The target is a cyclase, or possibly one domain of it, and the binder is a nanobody.

Target sequence: MAYIYARHEVESYERWERVHEANAETRAAHGSLGSTVYRPTRGRDEAGTEVVLVVLEVADDRLDEMLAYSRSSELRETMEAAGVVGIRDSAVVEKVHEMDA

Starting nanobody: QVQLVESGGGPVEAGGSLRLSCAASGRTSDIQSMAWFRQAPGKEREFLSVLYLSSGRTSIADSVKGRFTMSRDPAKITVYLQMNGLKPEDTAVYYCAAYWWVEDDEGGLIYLLLDWGQGTQVTVSS

Co-folded model of the target and the binder:
């Protein structure tokens, strides 16, 4: 199981959420198994934008397909519609530990 | 490398108008959108507006809606901020910004990065 982490700066969380939900079938078609979304409630932020932290879960054998989709003009148009104005922190990550505590 | 040059700032009487402009040069083909921000002394930087170059769509912050509008010159990568009904509380340094796409060479990740202009001072006298 592979994971893609991205920190989005957005005009409006509510607009972003609607587009994120609307794009779910397209993400699944490119190998997404689901997403978990967080918003900061404390901490230092950039003024004038909202922040969304996204973790996509991707099938291991479809990671390259998802990455190709992420570079596509289709996704750029989707991100414009969602009001995304920043992606300055992103990584492909592996879940290496999980614990109840 | 994107260079941003702001102009049009200066002193203005309350109730007056100013038009700021920002010209982008350099590698402008990857610019997704351009935006205006401002920062008053002792305050956090405030988002004002964004214009998406492909669609021409704009958004404007509630605090200035009805008074400020954003537009572009379709022949150049130049955006404008028309500011009407100016108030002393609009006194600030106004910044142009450009958001542009970058693809990661090795990992295939995509980024959307931000460049800033140097700012132009707007001073609204009562």

The site combines strands around target V85, I87 and A91, helices carrying R71, R76 and E80, and loops bearing E11, G48 and R88. Numbering runs sequentially along each chain, not by an antibody scheme. Every structure and every effect on binding described here is predicted by computation, not measured. Each mutant is made from, and compared with, the best design so far, called the parent.

What does L112→I do in the nanobody's CDR3?

Prediction: It is expected to enhance affinity. Leucine lies along target V84, V85, G86 and I87. Isoleucine touches just G86 and I87 and keeps the backbone hydrogen bond with I87, while binder Y99 gains contact with target G86, and binder L109 with target V92. A side chain that branches near the backbone favors an extended shape, which may suit pairing with this strand. The mutant becomes the parent.

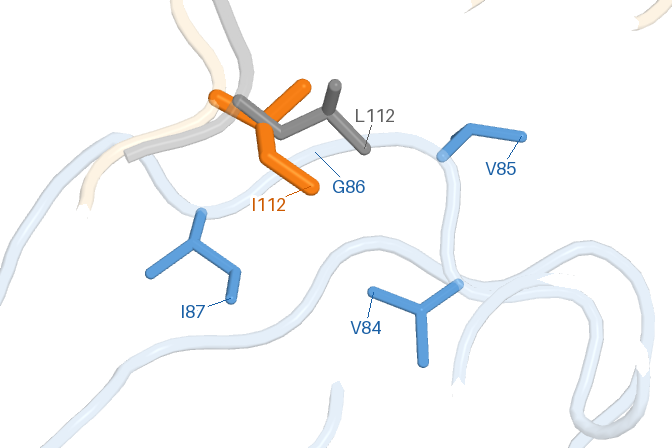
L112→I beside target V84 to I87, with the old side chain gray, the new one orange and target residues blue. These views use one predicted model apiece and draw its polar contacts as dashes; the text counts only contacts that most of the models share.

How does S54→K in CDR2 fare?

Prediction: Binding is much weaker. Serine only grazes target E80, whereas lysine reaches target R76, bringing two positive charges together. That repulsion may unsettle the interface: despite some new contacts elsewhere, binder Q32 and Y52 lose their hydrogen bonds to target V84 and E11. The parent stays.

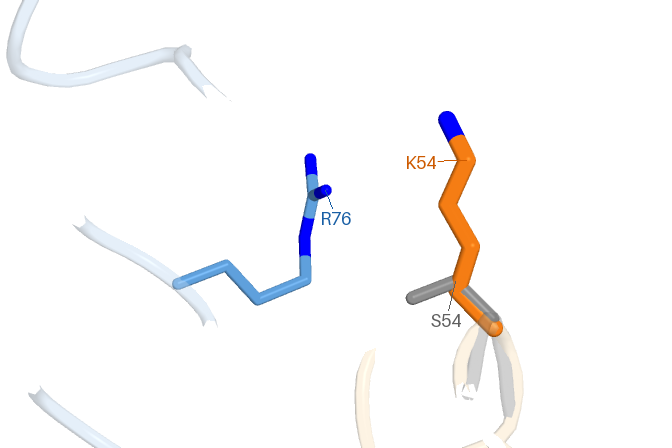
S54→K near target R76, with the old binder laid onto the new pose.

What happens with Y52→W, also in CDR2?

Prediction: The change is expected to reduce affinity sharply. Tyrosine hydrogen-bonds to target E11 and rests against E11, E80 and V85. Tryptophan touches E80 and G83 but makes no bond to E11. Binder R57 also loses its salt bridge to E11, and binder I112 its backbone bond to target I87, suggesting that the larger ring disturbs more than its own surroundings. It is not kept.

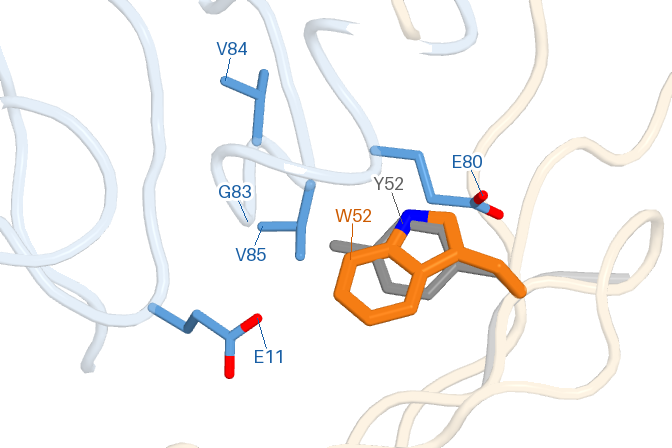
Y52→W among target E11, E80, G83, V84 and V85.

And Y111→V in CDR3?

Prediction: Binding is far weaker. Tyrosine lies against target S90 and hydrogen-bonds to its backbone. Valine, short and without a polar group, merely brushes the stretch from I87 to S90, so the loop probably loses an anchor. The salt bridge from binder R57 to target E11 also disappears. Tyrosine stays.

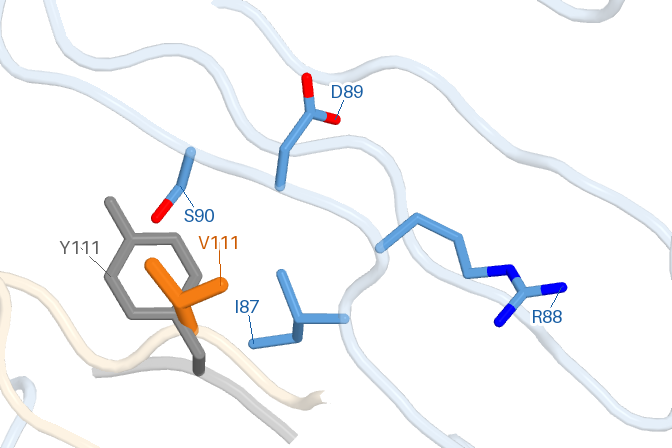
Y111→V alongside target I87, R88, D89 and S90.

What is the effect of L109→Y in the same loop?

Prediction: A large drop in affinity is expected. Leucine covers target A91 and V92, two small nonpolar residues, while tyrosine contacts only A91. Other contacts rearrange, with binder Q32 and Y52 again losing their hydrogen bonds. A long, flat ring may fit this patch less well than leucine does. The parent is unchanged.

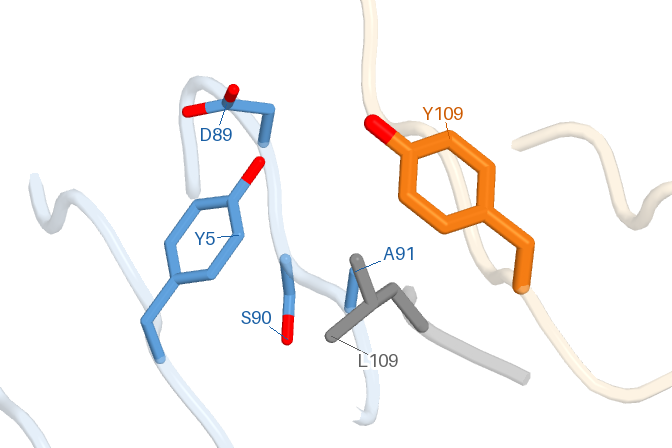
L109→Y near target Y5, D89, S90 and A91, with the old binder laid onto the new pose.

What comes of Y99→H, near the start of CDR3?

Prediction: Binding is much weaker, and the mutant cannot be placed on the target with confidence. In the parent, tyrosine hydrogen-bonds to target E9 and sits against V85 and G86. Histidine is shorter and more polar and may be unable to do both jobs, but there are no reliable new contacts to test that idea. The change is dropped.

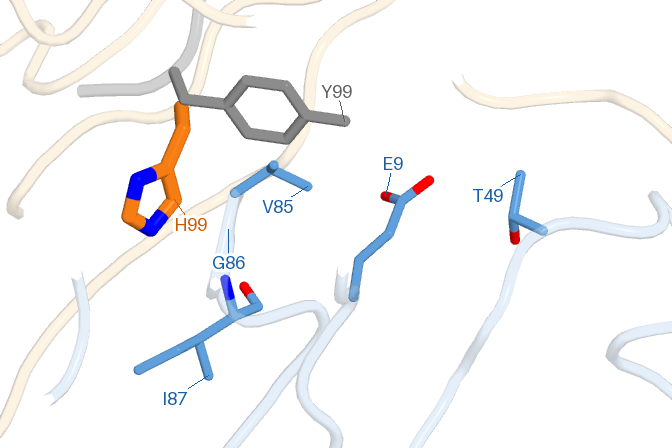
Y99→H with target E9, T49, V85, G86 and I87.

How about V50→Y in CDR2?

Prediction: It is expected to reduce affinity greatly, and the modelled complex is too uncertain to interpret. The parent's valine nestles against target E11 and V85. An aromatic ring may need more room than this spot offers, though that is an inference from size alone. Valine remains.

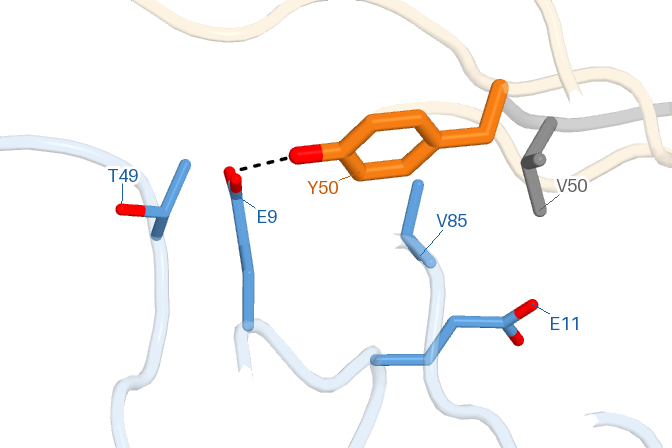
V50→Y with target E9, E11, T49 and V85.

What does L114→V do, toward the end of CDR3?

Prediction: Binding is stronger. Both side chains lean on target R88, so the local contact does not explain the gain. Elsewhere, binder F47 gains a backbone hydrogen bond with target G48, while binder R57 loses its bond to the target E80 backbone and binder I110 leaves target R71. Valine may help by shaping the loop. This mutant, carrying I112 and V114, is the new parent.

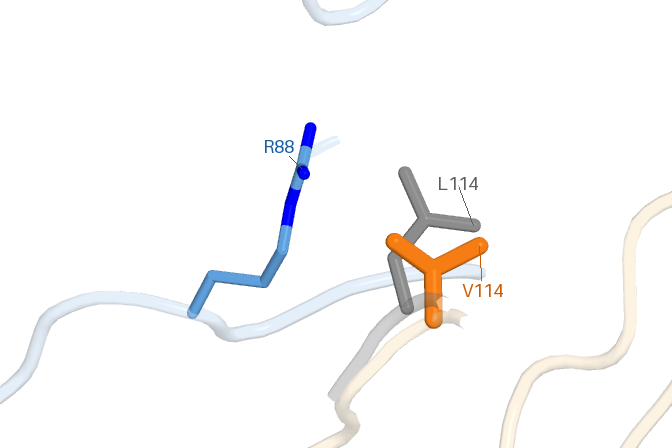
L114→V next to target R88.

What follows from V114→P at the same position?

Prediction: A steep fall in affinity is expected. Proline touches target R88 just as valine does, but the nanobody settles into a different pose. Some contacts form, while the hydrogen bonds from binder Q32 to target V84 and from binder F47 to target G48 break. Proline restricts the backbone and lacks an amide hydrogen, which may distort CDR3. V114 is retained.

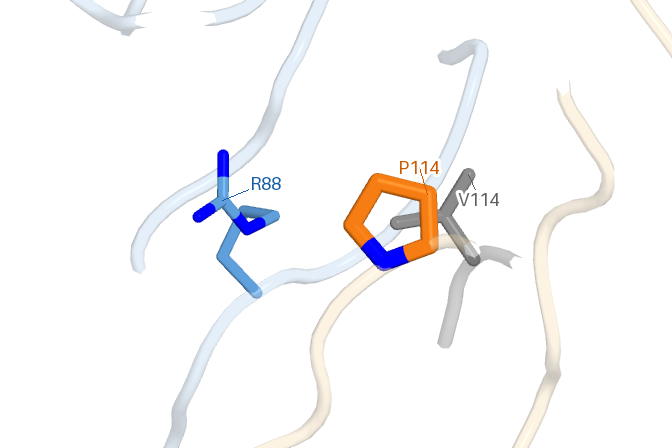
V114→P next to target R88.

How does L109→R in CDR3 turn out?

Prediction: Binding is far weaker. Arginine gives up leucine's hold on target A91 and V92 and only skims S90 and A91. The pose moves, and binder Y52 trades its hydrogen bond to target E11 for one to the V84 backbone. Both tyrosine and arginine lose V92, which suggests that this patch prefers a compact nonpolar partner. Leucine stays.

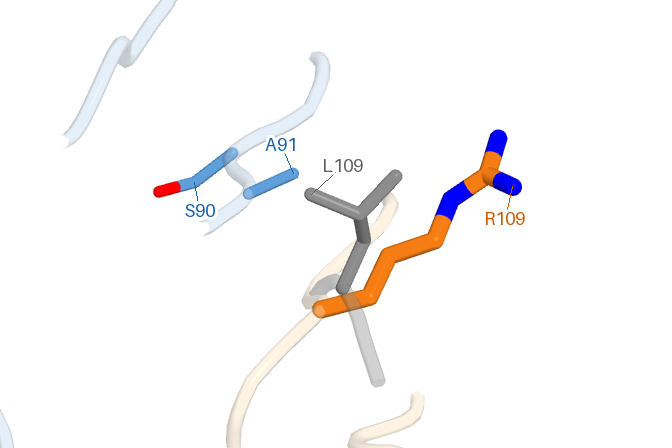
L109→R near target S90 and A91, with the old binder laid onto the new pose.

What about L113→T, further along CDR3?

Prediction: The change is expected to reduce affinity. Leucine rests against target R88, while threonine makes no lasting contact with the target. Arginine has a hydrocarbon stem that a nonpolar side chain can cover, and threonine is probably too short and polar for that role. The parent stands.

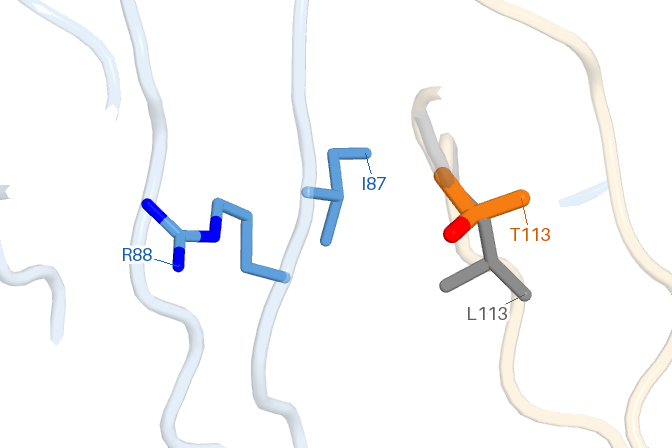
L113→T beside target I87 and R88.

What does Y52→T do in CDR2?

Prediction: Binding is weaker. Threonine loses tyrosine's contacts with target E11 and V85 and only just reaches E80. Binder S54 takes over from S55 in hydrogen-bonding to E80, and the backbone bond between binder F47 and target G48 goes. Threonine has a hydroxyl, but apparently too close to the backbone to reach E11. It is not carried forward.

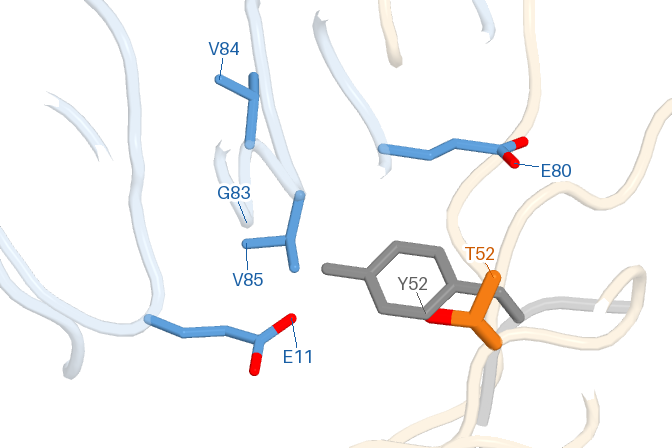
Y52→T among target E11, E80, G83, V84 and V85.

And V50→W in that loop?

Prediction: Affinity is expected to fall substantially. In this parent valine touches target E11, and tryptophan adds T49 and V85. However, the binder's framework loses contacts: F37 leaves target G48 and T49, and F47 loses its backbone bond to G48. The ring may wedge the framework away from that loop. Taken with the tyrosine mutant, this points to limited room at position 50. The parent stays.

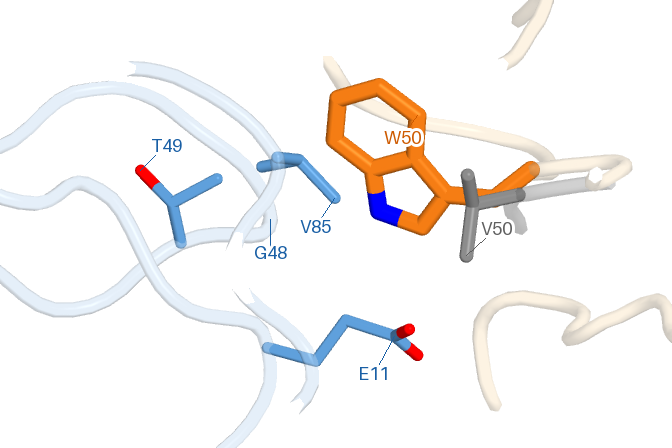
V50→W with target E11, G48, T49 and V85.

What is the result of S59→H, also in CDR2?

Prediction: Binding is about the same. Histidine preserves serine's hydrogen bond to target E11 and also rests against that residue, while binder V50 and Y52 lose some of their contact with it. Either polar side chain seems able to serve E11, and the gains and losses may cancel. Serine is kept.

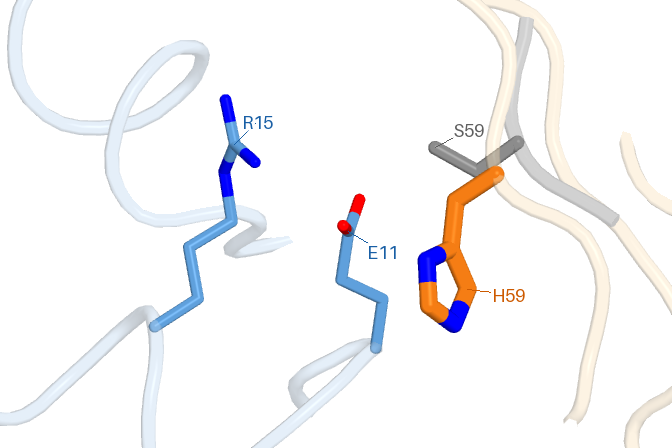
S59→H near target E11 and R15.

How does W101→F in CDR3 compare?

Prediction: Affinity is expected to be essentially unchanged. Tryptophan lies against target R76 and M79, and phenylalanine keeps only R76. This suggests that a ring against the arginine is enough and that the M79 contact adds little. The parent keeps tryptophan.

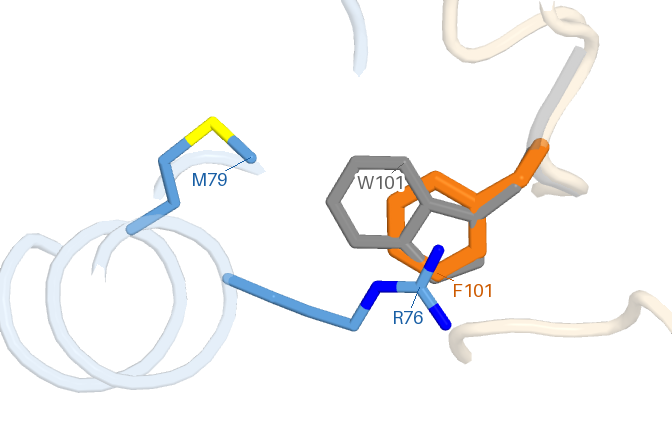
W101→F against target R76 and M79.

What happens with Y52→F in CDR2?

Prediction: Binding is weaker. Phenylalanine still touches target E80 and V85 and adds G83, but without the hydroxyl it loses E11. Binder S55 also loses its hydrogen bond to E80, although binder R57 gains one to that residue's backbone. All three replacements for Y52 forfeit the E11 bond, so tyrosine's advantage probably lies in a ring that places a hydroxyl at the right distance. Tyrosine stays.

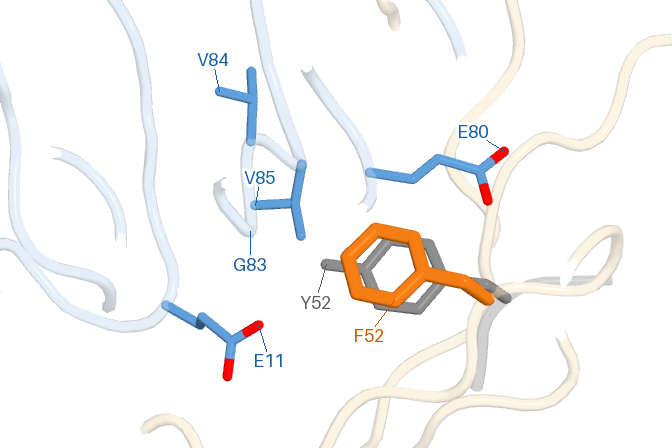
Y52→F among target E11, E80, G83, V84 and V85.

The best design overall carries L112→I and L114→V. Its predicted binding is much stronger than that of the starting nanobody, and its interface is modelled with confidence.

Final nanobody: QVQLVESGGGPVEAGGSLRLSCAASGRTSDIQSMAWFRQAPGKEREFLSVLYLSSGRTSIADSVKGRFTMSRDPAKITVYLQMNGLKPEDTAVYYCAAYWWVEDDEGGLIYILVDWGQGTQVTVSS

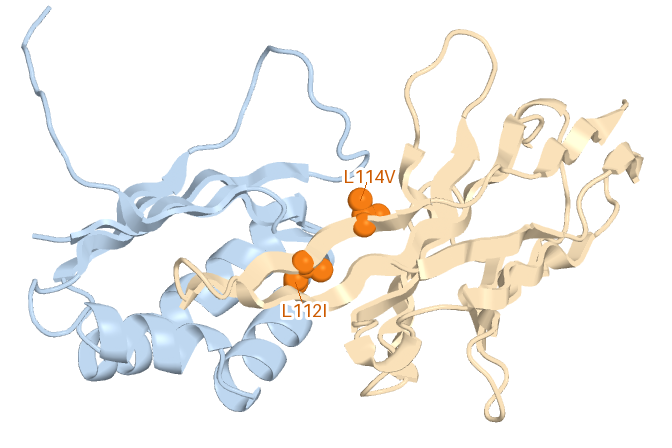
The whole final complex, with the target pale blue, the binder pale orange and the side chains that differ from the start as orange spheres.

What, then, does this target want from a binder?

The predictions favor a CDR3 that follows the target from V85 to V92 with closely fitting, mostly nonpolar side chains. On the binder, that means leucine at 109 over target A91 and V92, isoleucine at 112 pairing with the I87 backbone, and leucine at 113 and valine at 114 against R88. They also favor tyrosines at binder positions 52, 99 and 111, which offer both a ring and hydrogen bonding: Y52 bonds to target E11, Y99 covers V85 and G86, and Y111 bonds to the S90 backbone.

There is some latitude at binder position 59, where serine or histidine can bond to target E11, and at 101, where tryptophan or phenylalanine can cover target R76. The predictions argue against lysine at 54 near R76, large rings at 50, tyrosine or arginine at 109, threonine at 113 and proline at 114. A side chain that touches more of the target is not necessarily favored, especially if it costs hydrogen bonds elsewhere.